# Designing a minibinder against an Amycolatopsis family I36 peptidase inhibitor

The target is a family I36 peptidase inhibitor from Amycolatopsis, possibly one domain of the full protein.

Target sequence: MRKRAKAFLCAVLSAAGLAVAPGPASAAAAECSPNFDHICLWSDINYHNGYGAWASSVAKLPTALNGKVSSLKNFMPGAVIFYSVENYGGSYFCIDQDGVDGDLRNRYGDGITWNDRIRSFRYYPGGFCNPP

Starting binder sequence: NKEQLEKQIRERLEELEEQLERLRKRQEKRAEKAAKKGKKRSNQMTPEEMKEPNKIMDEYEKLKAKLAELQ

Predicted structure:
């Protein structure tokens, strides 16, 4: 119950309760940790403001985050690839498990910042972006 | 037979995860070869390298959705 219920319960709460009511930064920080298998996105840098957490791929981000993501943390048990077009299209970059980016203004692809550019992401169970 | 179908889906999902792991190991070998030649390794796969993992993920996500539908 504890480990499965913790991860399962957080996923259920994220799907039913927490995702429906994007909370203040303190609530997002409590849910977004290595103990919860989530990919976490924020609409402002340094993990502030608009928040969403997911346990699976998202082909189209909700309006509050679609093209508005400025920081992220990947606590999924695998790599996550972020895309500039909905349905896993366009340019992309990859974040390994436990990877974070507190300021997407400093990440570039094709000479363009990734700030406010992400529109979908795909989770790869057990995957790695670049093996060590 | 719902239980049999669920079992078959879970077994296929496991196979797809193994396929992703084999792709990861292939990428690992490519990174080692580039490092021996003194090249900086990109921290992301090329679009060509993404074709096979994306094909695997297309099936994986469809099966996850079907499994959820059975429950």
């Amino acid at each position: 119950m504890r480990k499965r219920a913790k991860a399962f319960l957080c996923a259920v709460l994220s799907a039913a309760g927490l995702a429906v009511a994007p909370g203040p930064a303190s609530a997002a920080a409590a849910e977004c940790s290595p103990n919860f298998d989530h990919i976490c996105l924020w609409s402002d840098i340094n993990y502030h403001n608009g928040y969403g957490a997911w346990a699976s791929s998202v082909a189209k981000l909700p309006t509050a985050l679609n093209g508005k993501v400025s920081s992220l943390k990947n606590f999924m048990p695998g790599a996550v690839i972020f895309y500039s077009v909905e349905n896993y299209g366009g340019s992309y970059f990859c974040i390994d498990q436990d990877g974070v980016d507190g300021d997407l203004r400093n990440r570039y692809g094709d000479g363009i910042t990734w700030n406010d550019r992400i529109r979908s992401f795909r989770y790869y169970p057990g995957g790695f972006c670049n093996p060590p | 037979n719902k239980e049999q179908l669920e079992k078959q889906i879970r077994e296929r999902l496991e196979e797809l995860e193994e396929q992703l792991e084999r792709l990861r190991k292939r990428q690992e070998k490519r990174a080692e070869k580039a490092a021996k030649k003194g090249k900086k390794r990109s921290n992301q796969m090329t679009p060509e390298e993404m074709k096979e993992p994306n094909k695997i993920m297309d099936e994986y996500e469809k099966l996850k959705a079907k499994l959820a539908e059975l429950q």

Every structure and binding outcome here comes from computation, not from measurement.

## Glu61Asp

Q: What does Glu61Asp do in the binder's second helix?

A: The design is a far better predicted binder and becomes the parent sequence. Asp61 keeps the salt bridge to the target's Arg122 but drops the hydrogen bond to its Ser57. Binder residues Leu20, Leu23 and Met45 now gather against the target's Phe128, while Met50 leaves target Tyr92 and Pro53 leaves target Tyr124. The shorter acid may let the binder settle more snugly around Phe128.

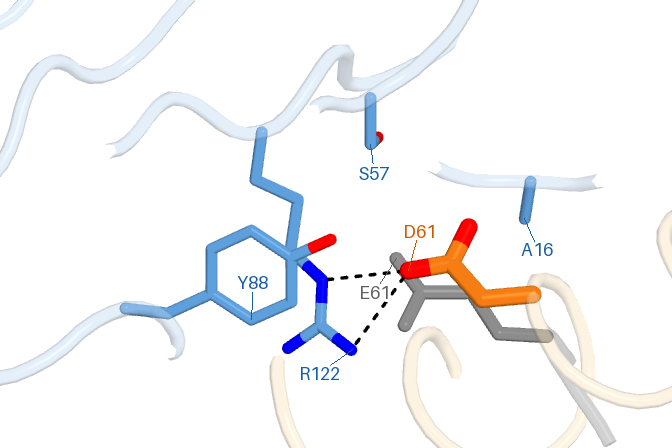
Glu61Asp near target Ser57, Tyr88 and Arg122, with the old side chain gray, the new one orange and target residues blue. These views use one predicted model apiece and draw its polar contacts as dashes; some don't hold up in repeat predictions, and the text doesn't count them.

## Glu17Tyr

Q: How does Glu17Tyr fare in the first helix?

A: It is predicted to be strongly deleterious. Glu17 has no consistent partner, whereas tyrosine reaches the target's Pro125. The binder moves, and although its Asp61 gains a hydrogen bond to target Ser57, its Leu20, Leu23 and Met45 all leave target Phe128. The new contacts seem a poor trade for that hydrophobic cluster.

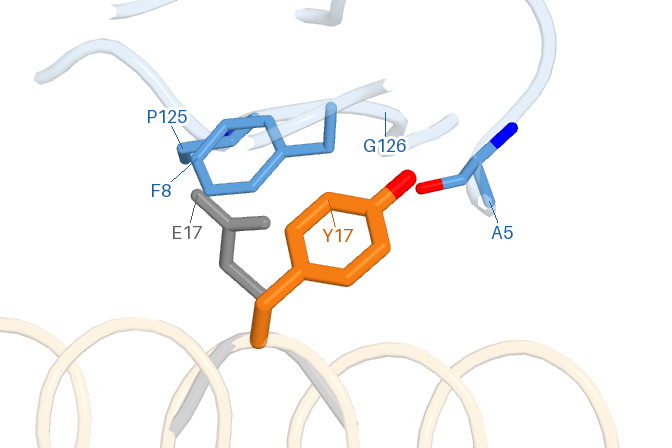
Glu17Tyr near target Pro125 and Gly126, with the old binder overlaid on the new pose.

## Glu21Leu

Q: What about Glu21Leu, a helical turn further along?

A: The design is expected to be a weaker binder. Neither side chain reliably touches the target. Binder Glu17 reaches target Pro125 and binder Glu28 reaches target Phe128, but Leu20, Leu23 and Met45 lose that ring. Any effect is apparently indirect.

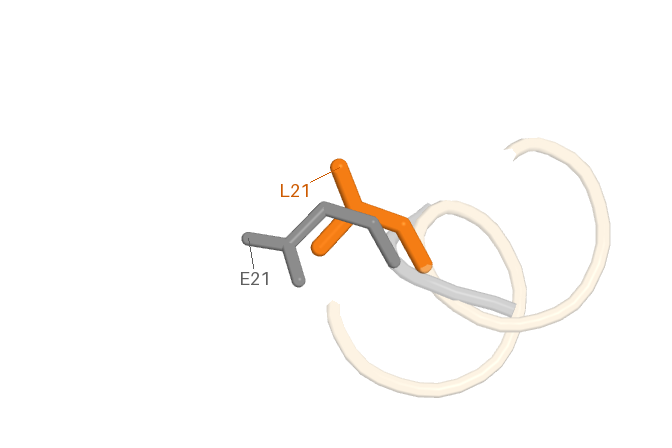
Glu21Leu, with no target residue near enough to draw.

## Glu17Val

Q: How does the small, branched side chain of Glu17Val compare with the parent sequence?

A: It gives a poorer predicted binder. Unlike glutamate, valine rests against the target's Pro125. Binder Met50 regains target Tyr92, but binder Leu20 loses target Phe128. As with tyrosine, reaching Pro125 from here brings no net benefit.

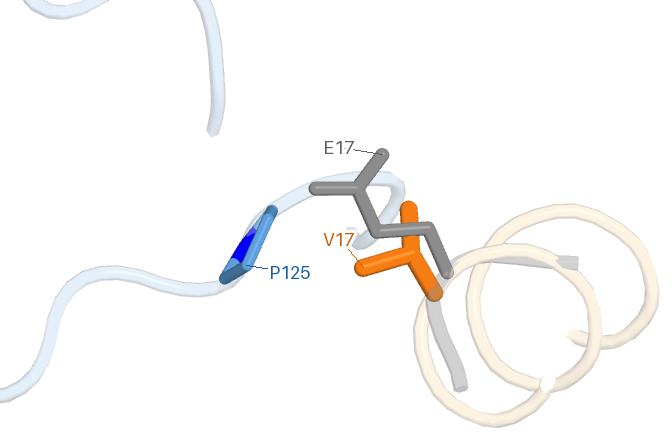
Glu17Val beside target Pro125.

## Met57Trp

Q: What follows from Met57Trp in the second helix?

A: A much weaker binder is expected. The binder's Met57 lies across the target's Arg122, Tyr124 and Pro125, and with tryptophan the complex cannot be modelled with confidence. A flexible methionine probably fits this surface in a way that a broad, rigid ring cannot.

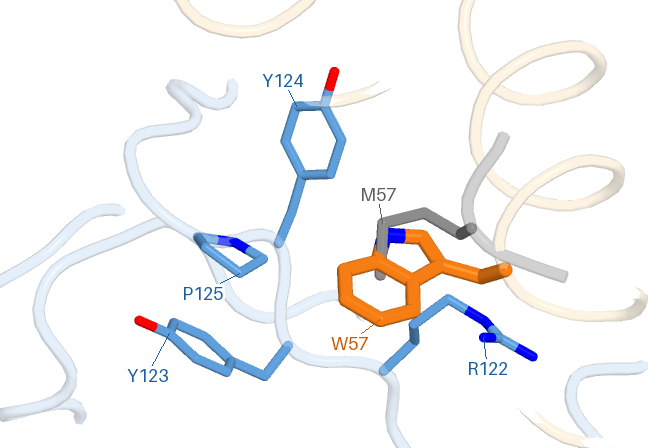
Met57Trp with target Arg122, Tyr123, Tyr124 and Pro125.

## Arg41Trp

Q: What does Arg41Trp do in the loop between the binder's helices?

A: The substitution is predicted to be highly deleterious. Arg41 hydrogen-bonds to the target's Asn130, while the tryptophan design has no reliable placement. The ring may be too bulky for this spot, though no contacts are available to confirm that.

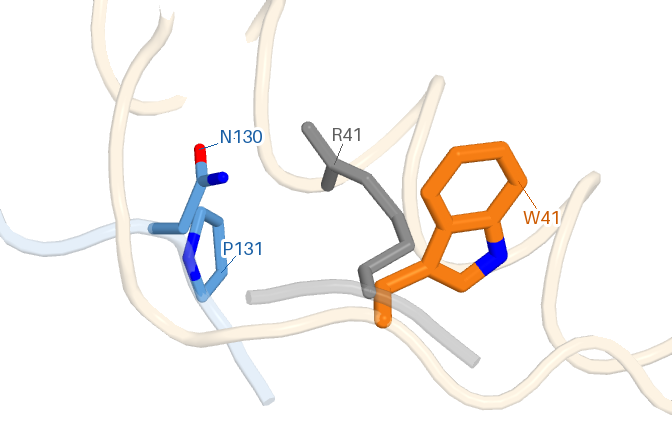
Arg41Trp near target Asn130 and Pro131, with the variant overlaid on the earlier design's pose.

## Met50Leu

Q: What comes of exchanging hydrophobic residues in the second helix with Met50Leu?

A: The result is a poorer predicted binder. Met50 touches the target's Ile81 and Tyr124; leucine keeps Ile81 but exchanges Tyr124 for Tyr92. The binder also repositions and loses its Leu20, Leu23 and Met45 contacts with target Phe128. Methionine's unbranched reach appears to matter alongside its hydrophobicity.

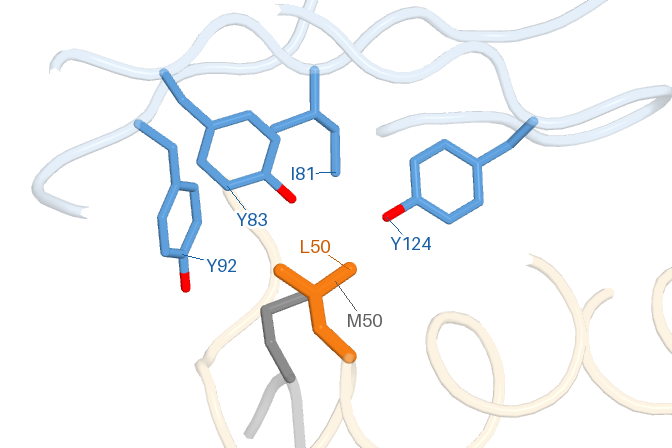
Met50Leu among target Ile81, Tyr83, Tyr92 and Tyr124.

## Glu17Asp

Q: How does Glu17Asp, which keeps the charge, perform?

A: The design is expected to be a far weaker binder, and its position on the target is uncertain. Glu17 has no regular contact to lose, so contacts do not explain this. Aspartate, valine and tyrosine all favor helices less than glutamate does, which is one possible link between the results here.

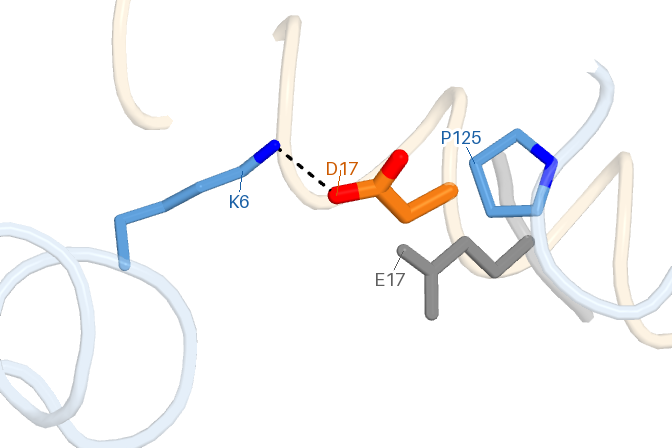
Glu17Asp with target Lys6 and Pro125.

## Gln44Arg

Q: What happens when Gln44Arg adds a positive charge to the loop?

A: Predicted binding is much poorer. The binder's Gln44 rests against the target's Phe93, and its backbone hydrogen-bonds to target Asn130. With arginine, no trustworthy arrangement emerges, suggesting that this site needs something glutamine provides.

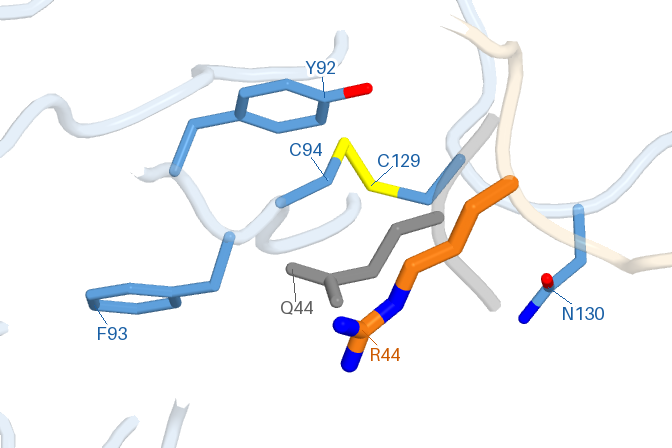
Gln44Arg with target Tyr92, Phe93, Cys94, Cys129 and Asn130.

## Gln44Met

Q: And Gln44Met, an uncharged substitution at the same position?

A: It is predicted to be strongly deleterious. Methionine touches the target's Tyr92 and Phe93, but the backbone bond to Asn130 disappears as the binder shifts. Binder Thr46 loses its backbone bond to target Tyr92 and binder Pro53 leaves target Phe128, although Asp61 gains a bond to target Ser57. Charge alone cannot explain this position; glutamine may help hold the loop in register.

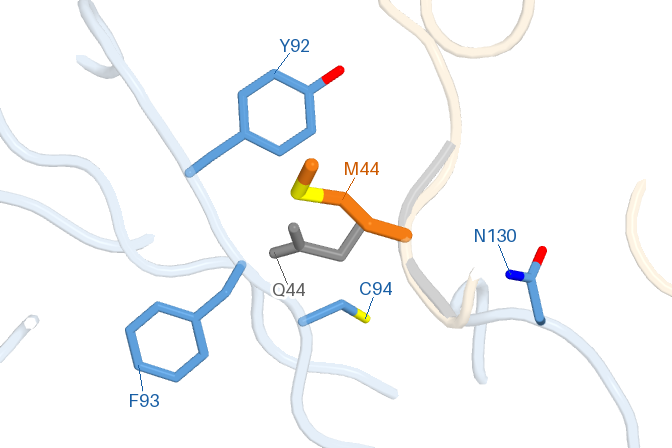
Gln44Met with target Tyr92, Phe93, Cys94 and Asn130.

## Glu49Gln

Q: What is the effect of removing a charge early in the second helix with Glu49Gln?

A: The design is expected to be a weaker binder. Glu49 only grazes the target's Asn130, and glutamine has no lasting contact. Binder Leu20 moves to target Pro125 and, along with Leu23 and Met45, lets go of target Phe128. That loss may matter more than the faint local contact.

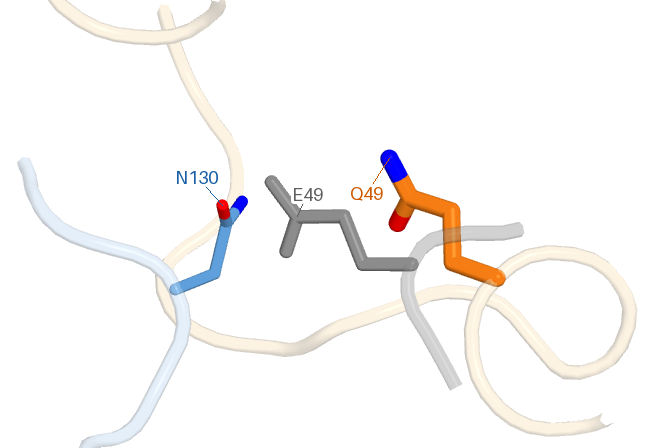
Glu49Gln near target Asn130.

## Tyr60Phe

Q: How does the second helix respond to losing a hydroxyl through Tyr60Phe?

A: This design is a far poorer predicted binder. Both rings lie against the target's Pro125. Binder Met50 gains target Tyr92, while Pro47 loses it and Leu20 loses target Phe128. The hydroxyl has no evident target partner, so the size of the drop is unexplained.

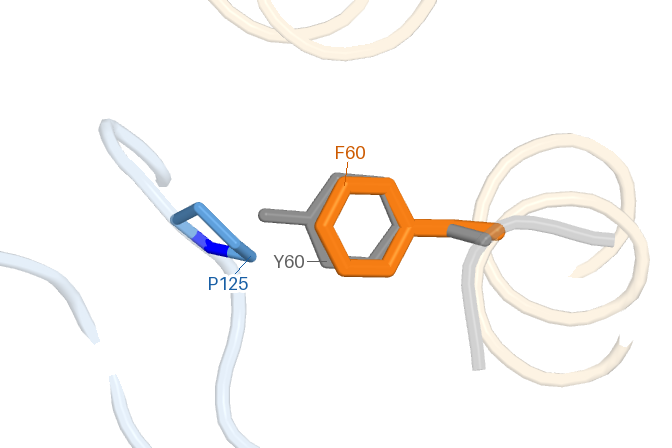
Tyr60Phe beside target Pro125.

## Ala35Ile

Q: What does Ala35Ile do late in the first helix?

A: It is predicted to be beneficial and joins Glu61Asp in the parent sequence. Alanine makes no consistent contact, whereas isoleucine brushes the target's terminal Pro132. Binder Asp61 also gains a hydrogen bond to target Ser57. A larger hydrophobic group plausibly suits the target's proline-rich tail, though the contact is light.

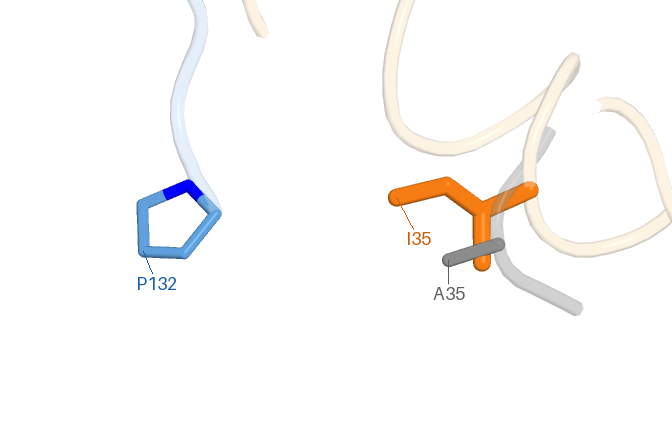
Ala35Ile near target Pro132.

## Glu49Gln with Ile35 present

Q: How does Glu49Gln fare in the updated parent sequence?

A: Again it gives a poorer predicted binder. Glu49 has no regular partner here, and glutamine just skims the target's Pro131. The binder slides, bringing its Ala31 to target Pro132 and its Met45 to target Pro131. Its Leu20 and Leu23 leave target Phe128, and its Gln27 loses a hydrogen bond to target Asn130. In both backgrounds, glutamate seems to support the fit indirectly.

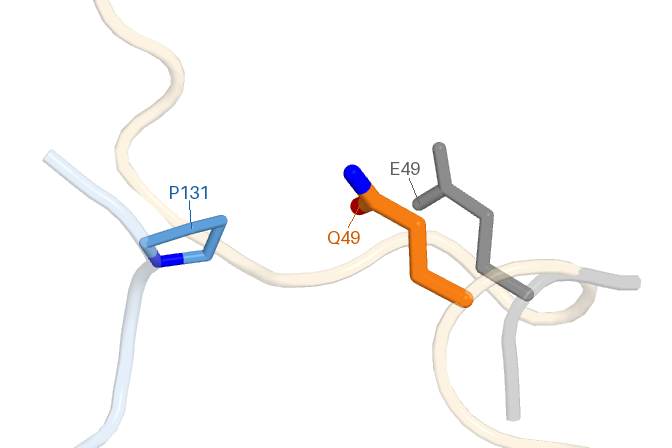
Glu49Gln near target Pro131.

## Gln44Lys

Q: What does the loop make of Gln44Lys?

A: The design is expected to be a much weaker binder. In this parent sequence, Gln44 touches the target's Tyr92 and Phe93, hydrogen-bonds to the Tyr92 backbone and uses its own backbone to bond to Asn130. Lysine instead meets target Pro132 in a displaced complex. Binder Asn43 loses its backbone pairing with target Asn130, Pro47 leaves target Tyr92, and Leu20 leaves target Phe128. Glutamine's neutral amide may be what arginine, methionine and lysine all fail to replace.

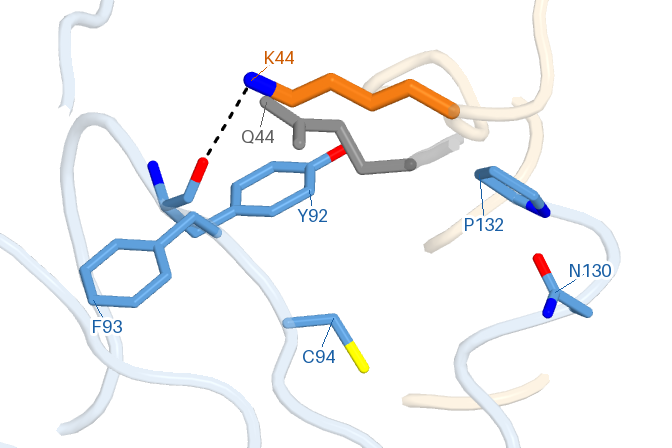
Gln44Lys with target Tyr92, Phe93, Cys94, Asn130 and Pro132.

## Arg41Leu

Q: What results from Arg41Leu in the loop?

A: The design is a better predicted binder, so Leu41 joins Asp61 and Ile35 in the parent sequence. Arg41 by now makes only glancing contact with the target's Asn130. Leucine nestles against that residue, and binder Asn43 gains contact with target Cys94. A compact hydrophobic side chain may fit where long arginine or bulky tryptophan does less well.

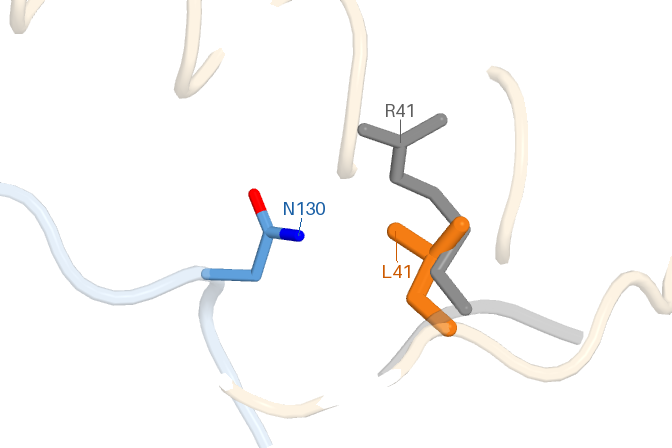
Arg41Leu beside target Asn130.

## Gln27His

Q: How does Gln27His perform in the first helix?

A: It is predicted to be roughly neutral, and the parent sequence keeps Gln27. Histidine preserves the hydrogen bond to the target's Asn130, so its polar ring can apparently stand in for the amide.

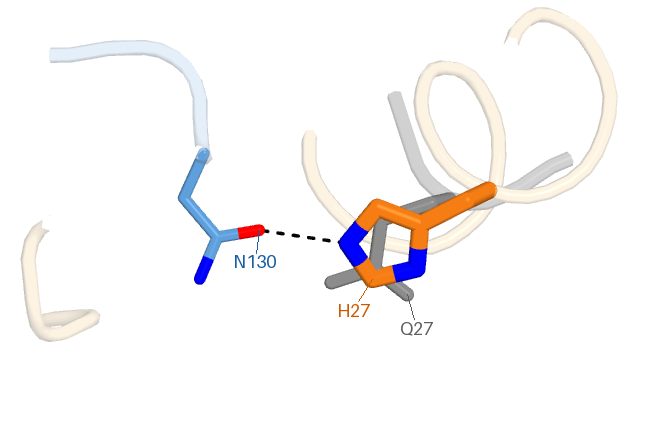
Gln27His beside target Asn130.

## Gln27Gly

Q: What if Gln27Gly removes that side chain?

A: A far weaker binder is expected. The hydrogen bond to the target's Asn130 goes, leaving only faint contacts with Phe128, Asn130, Pro131 and Pro132. As the binder moves, its Met45 reaches target Cys129 and its Pro53 reaches target Tyr124, but Leu20 and Leu23 leave target Phe128 and Ala31 leaves target Pro131. Both the missing bond and glycine's tendency to loosen helices could contribute.

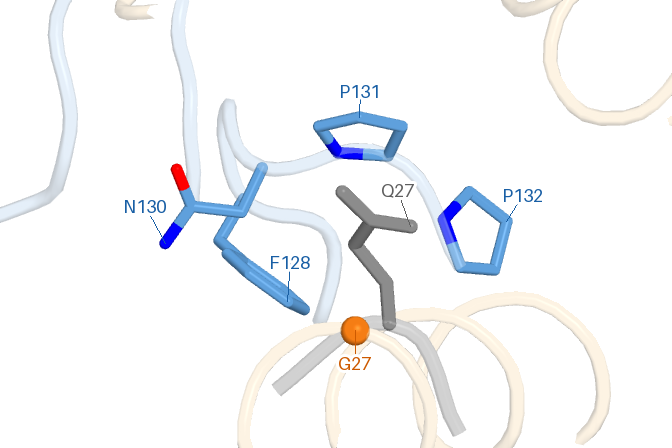
Gln27Gly with target Phe128, Asn130, Pro131 and Pro132, with the old binder overlaid on the new pose.

## Asn43Asp

Q: What does turning a loop amide into an acid with Asn43Asp do?

A: It is predicted to be severely deleterious. The binder's Asn43 sits against the target's Cys94 and pairs backbone to backbone with its Asn130. Aspartate holds no contact, and the binder docks differently. A negative charge may be costly to shield from water here, or may reshape the loop.

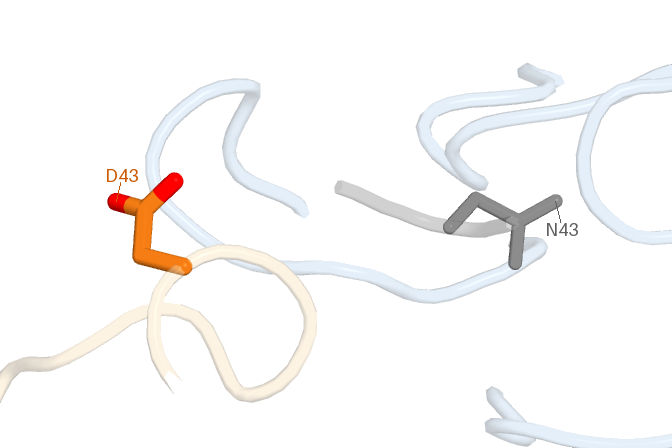
Asn43Asp with the old binder overlaid on the new pose and no target residue near enough to draw.

## The resulting design

The best design carries Ala35Ile + Arg41Leu + Glu61Asp. It is a far better predicted binder than the starting sequence, with a confidently modelled interface.

Final binder sequence: NKEQLEKQIRERLEELEEQLERLRKRQEKRAEKAIKKGKKLSNQMTPEEMKEPNKIMDEYDKLKAKLAELQ

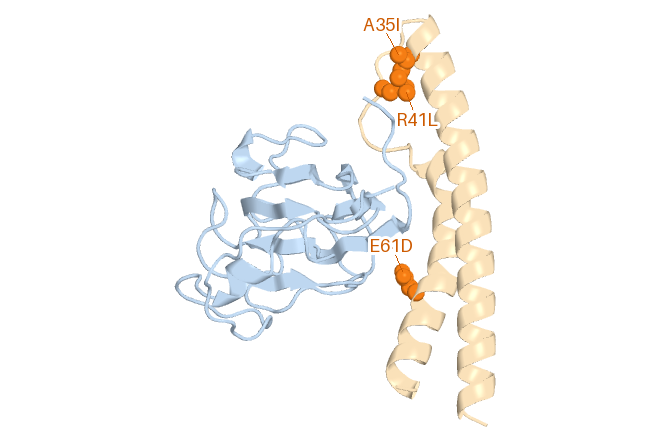
The whole final complex, with the target pale blue, the binder pale orange and side chains that differ from the start as orange spheres.

## What this target wants from a binder

The predictions favor hydrophobic packing around the target's Phe128, supplied by binder Leu20, Leu23, Arg24, Met45 and Pro53. Many poorer designs lose part of this cluster, even when they gain contacts elsewhere.

Along the target's tail, they favor a hydrogen-bonding side chain at binder position 27, glutamine or histidine, facing Asn130. Moderately sized hydrophobic residues suit positions 35 and 41: in the final model, Ile35 meets target Pro131 and Leu41 meets target Asn130. The binder's loop anchors through backbone hydrogen bonds, from residues 42 to 44 to target Asn130 and from 45 and 46 to target Tyr92, and does best with the neutral amides Asn43 and Gln44.

In the second helix, the models prefer flexible methionines at 50 and 57, which together cover target Ile81, Arg122, Tyr124 and Pro125, and tyrosine at 60 against Pro125. Binder Asn54 hydrogen-bonds to target Tyr124, while Asp58 and Asp61 form salt bridges with target Arg122, the shorter acid being preferred at 61.

The predictions argue against tryptophan at binder positions 41 and 57, glycine at 27, an acid at 43, and arginine, lysine or methionine at 44. They also favor keeping binder Glu17, Glu21 and Glu49, which barely meet the target yet outperform every replacement tried.